# Questions for a Binder of mRNA Interferase

The target is mRNA interferase, and the binder is a small protein of 75 residues.

Target sequence: MRRGEVWVAQLNPNRGSEIGKIRPVLVIQADELTAVGDNPIIVLPITTQIYPSFKRWRISLPARDRLLKDGQIIVDQPRAIDRSRFGEGPLTTLTTDELASVEKSLKAVMGMW

Starting binder sequence: QNVDTMPAMDAYDALDRLHDGADRKARLPEKRARADALQERINPLEFRLLSQATDEMSDAQKQAFREIERDYRAL

Modelled complex:
Amino acid sequence: MRRGEVWVAQLNPNRGSEIGKIRPVLVIQADELTAVGDNPIIVLPITTQIYPSFKRWRISLPARDRLLKDGQIIVDQPRAIDRSRFGEGPLTTLTTDELASVEKSLKAVMGMW
Amino acid sequence: QNVDTMPAMDAYDALDRLHDGADRKARLPEKRARADALQERINPLEFRLLSQATDEMSDAQKQAFREIERDYRAL
Repeated sequence: MRRGEVWVAQLNPNRGSEIGKIRPVLVIQADELTAVGDNPIIVLPITTQIYPSFKRWRISLPARDRLLKDGQIIVDQPRAIDRSRFGEGPLTTLTTDELASVEKSLKAVMGMW
Repeated sequence: QNVDTMPAMDAYDALDRLHDGADRKARLPEKRARADALQERINPLEFRLLSQATDEMSDAQKQAFREIERDYRAL
């Protein structure tokens, strides 16, 4: 798992308004931290159920490679998940420009503008 | 939608909605055990449908989908 890769992951069990279930996730954690080996991986959930009214903190990711349906990266729900929750991947990898757009939105969500 | 012709990613999206419904039902004490058991059956099918390189369900996947839908309606 490397930064910018999309993987299948298990996000359940979840609490309250946390997005859960089995879904694609974007790895946003620095590769240097991932290389440590015993720590969780920081991800952003991806949904394929696209609702027009929820576009503010979402970034479109077109279907490509092994990601067979268009998705939206949910930037306001970062999760640290155990490595055992990862399934198959990478389904695709974000381009440098796509990853920069995610980073900009994530900074805004976290108050780091 | 006809399960026999349903694309795998449409089935995944349908299962994702049933998963949300089962999670809501699990909040009711009298339905918790059955709703949790249903979620455990949904998980491996969602994993496989997202992970496979084809947008077609196998016959076994179609049957699992039909059984999940049937059991969800009986909650």

All structures and binding effects described here are computed by models; none has been measured in an experiment.

## R27->A

R27 lies in the binder's first helix. What happens when its long, positively charged side chain is cut back to alanine's single methyl group?

Result: the mutation is predicted to be harmless, with binding about the same, and the working design keeps R27. In the model, R27 only grazes the target's G16, and A27 has no lasting contact with the target at all. Little is lost, probably because little was there.

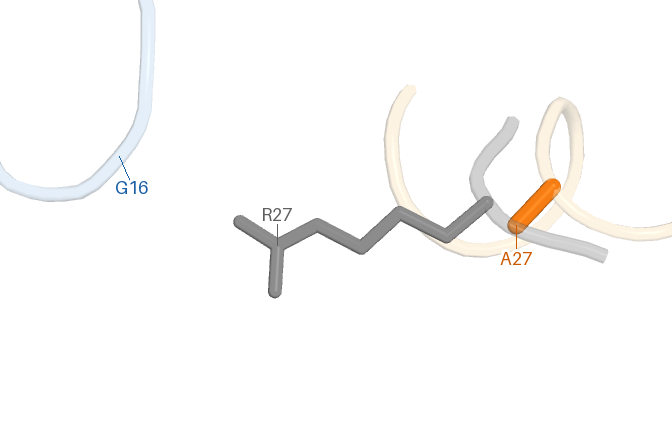
Close-up of R27->A near the target's G16, with the old side chain in gray, the new one in orange and the target in blue. In every panel, a dashed line is a polar contact in that particular model; the text goes by what most predictions agree on, which may be fewer bonds.

## L50->M

L50 is in the binder's second helix. Methionine is also nonpolar, but its side chain is longer and unbranched. Can it stand in for leucine?

Result: this design ranks far lower, and L50 stays. The leucine packs against V8, I22, R23 and P24 of the target. With M50 the model finds no placement it can trust, so the new contacts can't be read. The likely lesson is that being nonpolar is not enough here, and that shape matters too.

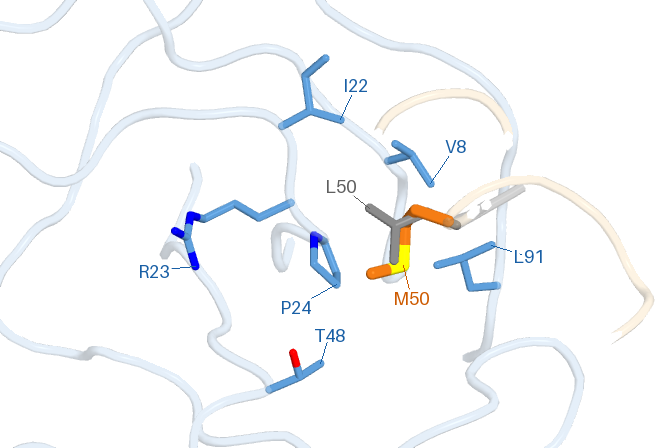
Close-up of L50->M with the target's V8, I22, R23, P24, T48 and L91.

## R27->H

Back to R27, still an arginine in the working design. What does histidine, a smaller ring-bearing side chain, do in its place?

Result: predicted affinity is about the same, and R27 is kept again. H27 makes no steady contact with the target, just as A27 made none. Elsewhere, the binder's R17 loses its packing on the target's Q49, with no clear cost. Two quite different replacements now give the same answer, which suggests that this position matters little to binding.

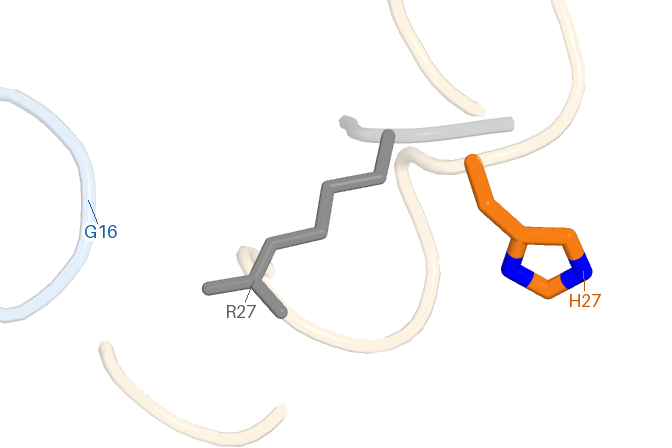
Close-up of R27->H near the target's G16.

## L50->F

Suppose L50 becomes phenylalanine, which is nonpolar like leucine but larger and aromatic. Does the extra bulk help?

Result: the predicted effect is strongly negative, so the working design still carries L50. The leucine's neighbors are V8, I22, R23 and P24 of the target, and for F50 the model again gives no reliable placement. Perhaps the ring is too large for the space, though without a trusted pose that remains a guess.

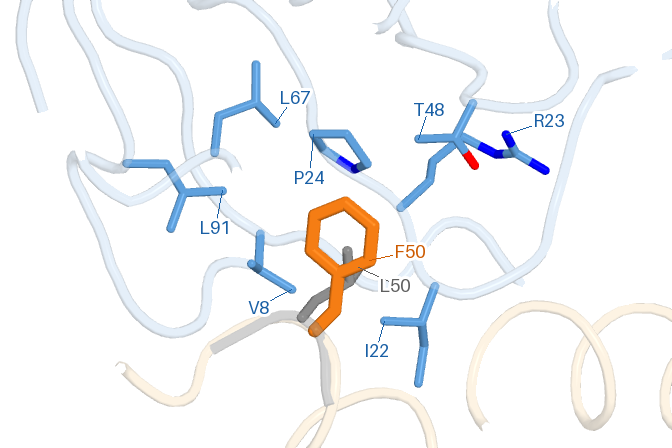
Close-up of L50->F with the target's V8, I22, R23, P24, T48, L67 and L91.

## E46->I

E46 sits in the second helix, one turn before L50. What if this negatively charged side chain becomes isoleucine, which is nonpolar and branched?

Result: the mutation is predicted to strengthen binding by a large margin, and I46 joins the working design. Both E46 and I46 pack against the target's I22, so the partner is unchanged and only the chemistry differs. A nonpolar side chain probably suits a nonpolar neighbor better than a charged one does. The gain comes despite two losses elsewhere: D16's packing on Q49 and N43's hydrogen bond to N12.

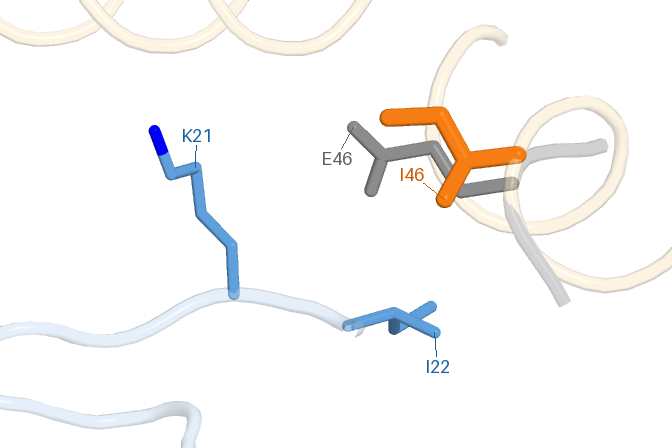
Close-up of E46->I with the target's K21 and I22.

## D13->Y

D13 is in the first helix. Tyrosine would remove its negative charge and add a large ring, while keeping a polar hydroxyl group. How does that trade work out?

Result: it ranks about level with the working design, which keeps D13. The aspartate hydrogen-bonds to the target's T48, packs on T48 and Q49, and forms a salt bridge with K69. Y13 keeps the hydrogen bond and the packing on Q49 but gives up the salt bridge. The binder's D10 and D16 also lose polar contacts, while F47 and A53 gain some packing. The retained hydrogen bond may help to balance the account.

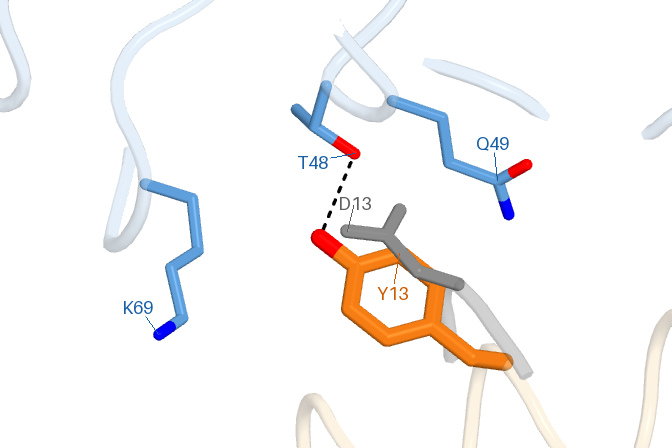
Close-up of D13->Y with the target's T48, Q49 and K69.

## I46->W

Isoleucine now occupies position 46. Would tryptophan, nonpolar and much larger, do more there?

Result: predicted binding is far weaker, and I46 remains. I46 packs on the target's I22, whereas W46 leaves the model without a dependable placement. Nonpolar character alone evidently does not satisfy this position, and tryptophan's size is a plausible obstacle.

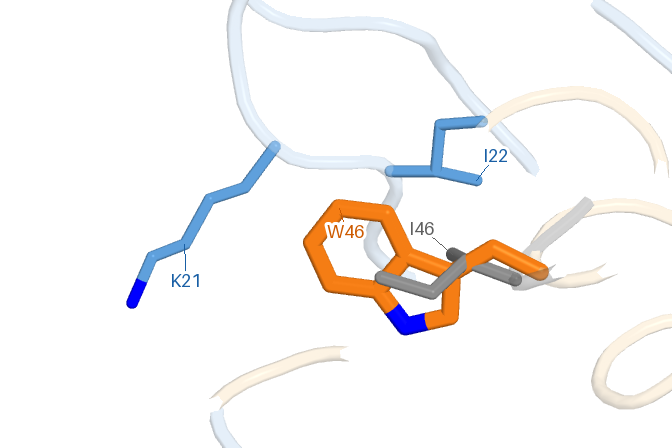
Close-up of I46->W with the target's K21 and I22.

## N43->Y

N43 is in the second helix, one turn before I46. What does tyrosine bring in place of this small polar residue?

Result: the mutation is predicted to be harmful, to a moderate degree, so N43 stays. On paper the contact improves: N43 packs on the target's I22, and Y43 packs on both I19 and I22. Meanwhile, D16 of the binder loses its packing on K21. These changes do not clearly account for the drop, and they warn against judging a mutation by how many neighbors it touches.

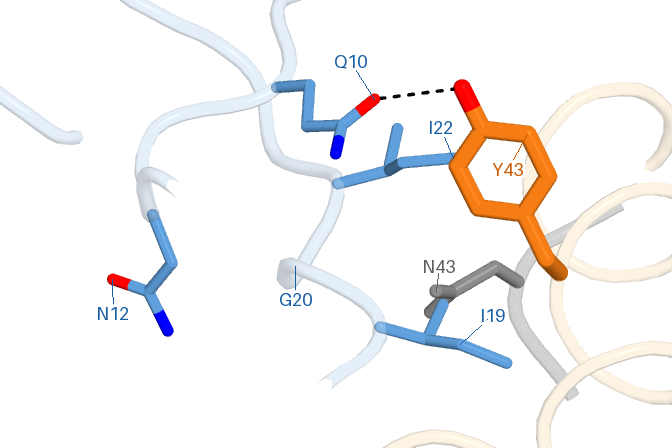
Close-up of N43->Y with the target's Q10, N12, I19, G20 and I22.

## L50->A

Position 50 has been given a longer side chain and a bulkier one. What if it is given a much smaller one, alanine?

Result: this design ranks far below the working design, and L50 is retained. The leucine packs on V8, I22, R23 and P24 of the target. A50 yields no trustworthy pose, so its contacts are unknown, but a methyl group has far less surface to offer those neighbors. That loss of size is the simplest explanation.

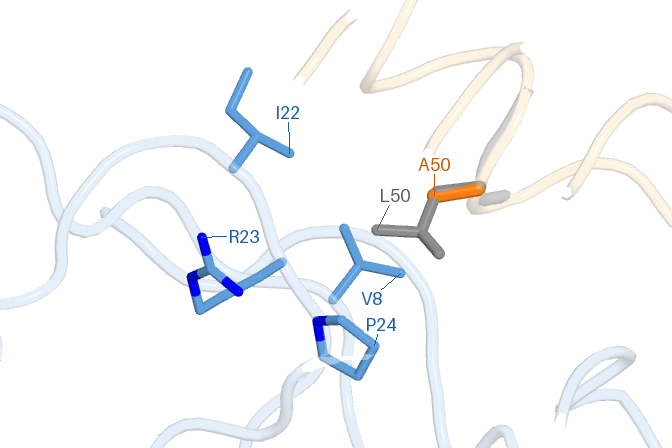
Close-up of L50->A, laid onto the earlier design's pose, with the target's V8, I22, R23 and P24.

## D13->L

Tyrosine at position 13 kept a polar group. What if D13 becomes leucine, which has neither charge nor polar group?

Result: predicted affinity is lower, and D13 stays in place. L13 still packs on the target's Q49 but loses the hydrogen bond to T48 and the salt bridge with K69. As with Y13, D10 and D16 lose polar contacts too; here the binder's R48 gains a salt bridge with E88. The clearest difference from tyrosine at the position itself is the missing hydrogen bond, which suggests that a polar side chain is useful beside T48.

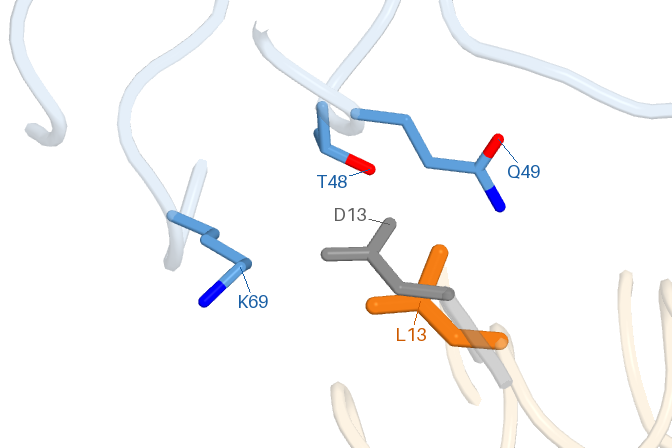
Close-up of D13->L with the target's T48, Q49 and K69.

## Q52->W

Q52 lies in the loop just after the second helix. Could a large aromatic tryptophan find something to hold on to from there?

Result: binding is predicted to weaken greatly, and Q52 is kept. The glutamine only brushes the target's L68, and W52 finds no steady contact. Nearby, D13 gains packing on K69 and A53 gains packing on R66, yet the design still falls far behind. The contacts offer no explanation for so large a drop.

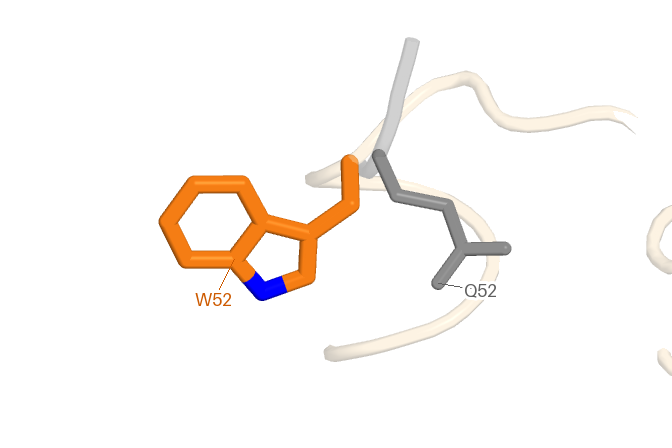
Close-up of Q52->W, where no target residue is close enough to be drawn.

## L50->M, with I46 in place

The working design has changed since methionine was first tried at position 50. Does I46 alter the verdict?

Result: the predicted effect is again strongly negative, and L50 holds its place. This time the model does place the side chain: M50 packs on the target's V8 and P24 but loses L50's contacts with I22 and R23. The binder's D13 also loses its packing on T48. Methionine seems a poor match in shape for what leucine does here.

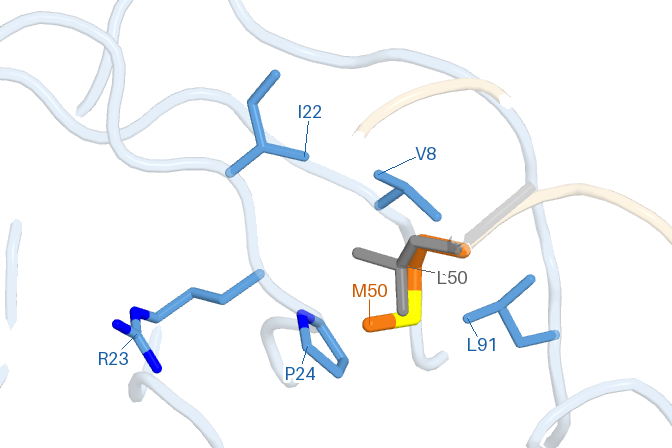
Close-up of L50->M with the target's V8, I22, R23, P24 and L91.

## F47->R

F47 follows I46 in the second helix. What if this nonpolar ring is exchanged for arginine, which is long, flexible and positively charged?

Result: the design ranks higher, by a clear margin, and R47 enters the working design. The change in contacts would not have foretold it. F47 packs on V8, I22 and G87 of the target, while R47 packs on I22 alone. Farther off, the binder's D23 gains a salt bridge with R15 but also sits near the like-charged E18, R27 comes close to the like-charged R15, and D16 loses its packing on K21. The source of the gain remains open.

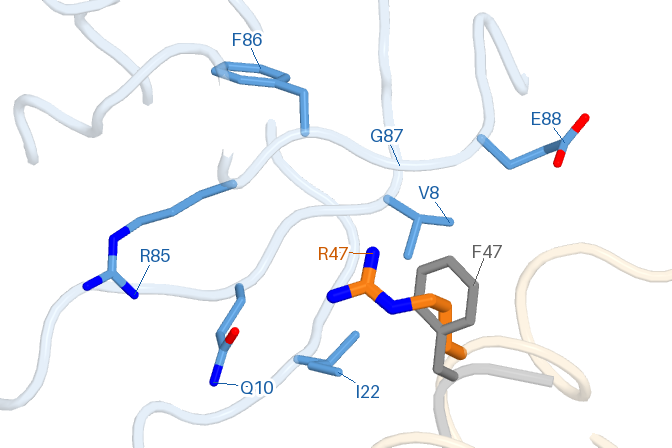
Close-up of F47->R with the target's V8, Q10, I22, R85, F86, G87 and E88.

## L50->F, with I46 and R47 in place

With its neighbor F47 gone, is there now room for phenylalanine at position 50?

Result: no gain appears; the mutation is predicted to be very harmful, and L50 stays. F50 packs on the target's V8 and P24 and reaches L91, but it gives up I22 and R23. The binder's D13 loses its packing on T48, and R17 loses a hydrogen bond to Q49. A new nonpolar neighbor does not make up for what is lost, perhaps because the ring is the wrong size for this spot.

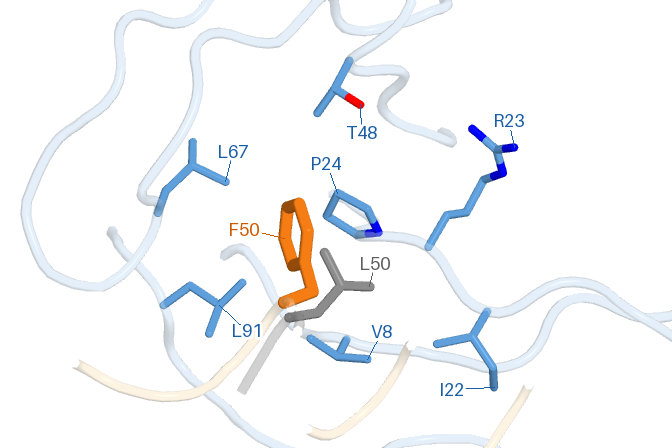
Close-up of L50->F with the target's V8, I22, R23, P24, T48, L67 and L91.

## M9->F

M9 is near the start of the first helix. What happens when its flexible nonpolar side chain becomes a rigid aromatic ring?

Result: predicted affinity is far lower, so M9 remains. Its own partners do not change: M9 and F9 both pack on L68 and K69 of the target. The visible loss is at D13, which no longer packs on T48 or Q49. This may be part of the cost, though it seems a thin explanation for so large a drop.

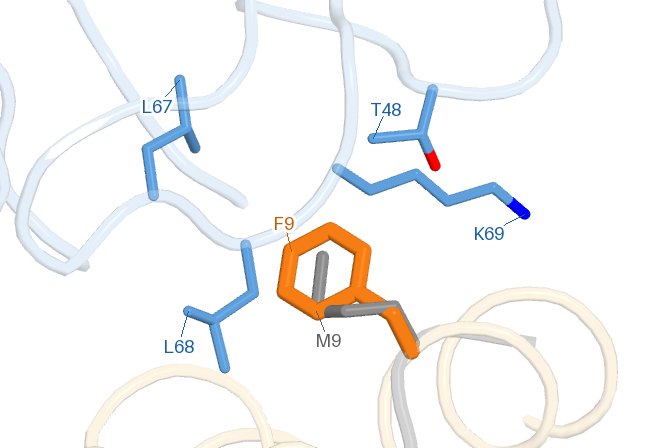
Close-up of M9->F with the target's T48, L67, L68 and K69.

## M9->W

Now take the same methionine to tryptophan, the largest of the aromatic side chains. Should it behave like phenylalanine?

Result: it does not; the mutation is predicted to strengthen binding clearly, and W9 becomes part of the working design. W9 keeps L68 and K69 and adds P24, T48, L67 and L91 of the target. Its greater size probably lets it cover more nonpolar surface than either methionine or phenylalanine. Elsewhere, R17 trades a hydrogen bond to Q49 for packing on it, D55 gains packing on L68, and D23 loses its salt bridge with R15.

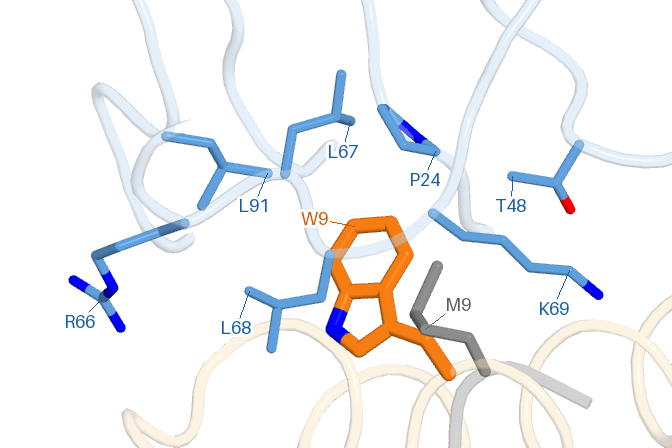
Close-up of M9->W with the target's P24, T48, R66, L67, L68, K69 and L91.

## L50->F, with W9 in place

The working design now has W9, I46 and R47. In this new setting, what does phenylalanine do at position 50?

Result: predicted binding is much weaker, and L50 is kept. In this background L50 packs on the target's V8 and R23, and F50 leaves the model with no pose to rely on. Phenylalanine has now failed in three backgrounds, so the preference for leucine does not seem to hinge on the residues around it.

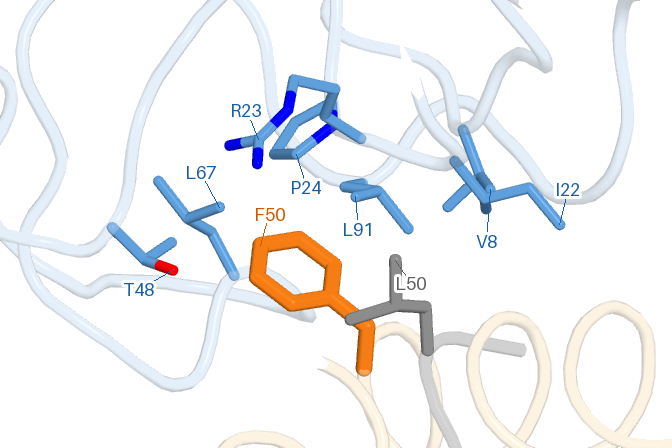
Close-up of L50->F with the target's V8, I22, R23, P24, T48, L67 and L91.

## D16->W

D16 is in the first helix. Tryptophan helped at position 9; can it also replace this small, negatively charged side chain?

Result: this design ranks far lower, and D16 stays. The aspartate forms salt bridges with K21 and R23 of the target and a hydrogen bond to Q49. No reliable placement emerges for W16, but tryptophan has no negative charge with which to replace those salt bridges. That loss is a likely reason for the drop.

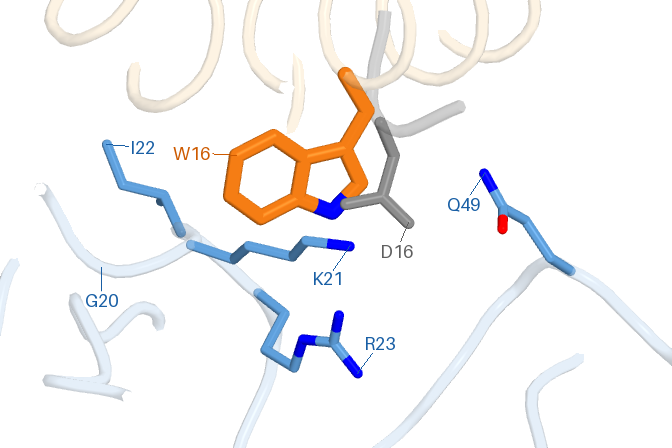
Close-up of D16->W with the target's G20, K21, I22, R23 and Q49.

## The final design

The best design overall carries M9->W, E46->I and F47->R, and it is predicted to bind far better than the starting binder.

Final binder sequence: QNVDTMPAWDAYDALDRLHDGADRKARLPEKRARADALQERINPLIRRLLSQATDEMSDAQKQAFREIERDYRAL

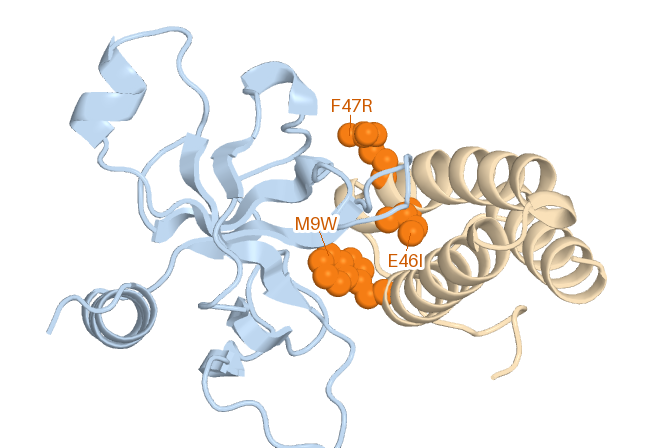
The whole final complex, with the target in pale blue, the binder in pale orange and the side chains that differ from the start as orange spheres.

## What this target wants from a binder

The predictions favor a nonpolar core with charged residues beside it. At position 50, leucine is the side chain to keep: methionine, phenylalanine and alanine all rank far lower near the target's V8 and R23. Position 46, against I22, favors isoleucine over both charged glutamate and bulky tryptophan. Position 9 favors tryptophan, which spreads across P24, L67, L68 and L91. Phenylalanine's failure there shows that an aromatic ring is not enough in itself.

The first helix faces a positively charged part of the target, and acidic residues suit it. D16 pairs with K21 and R23, and losing it to tryptophan is predicted to be very costly. At position 13, near T48 and K69, aspartate and tyrosine rank about equally while leucine ranks lower, so a polar group appears to matter more than the charge. D10 and D20 form salt bridges with K69 and K21 in the final model, but neither was varied, so their importance is only inferred.

Other lessons carry more doubt. Arginine is favored over phenylalanine at position 47, for reasons the contacts do not reveal. Asparagine is favored over tyrosine at 43, and the Q52 loop position does not welcome tryptophan. Position 27 accepts alanine or histidine without clear effect, which may leave it free for other needs. Above all, the predictions advise against adding bulk simply to gain contacts: large side chains fail at several of these positions, and tryptophan at position 9 is the exception.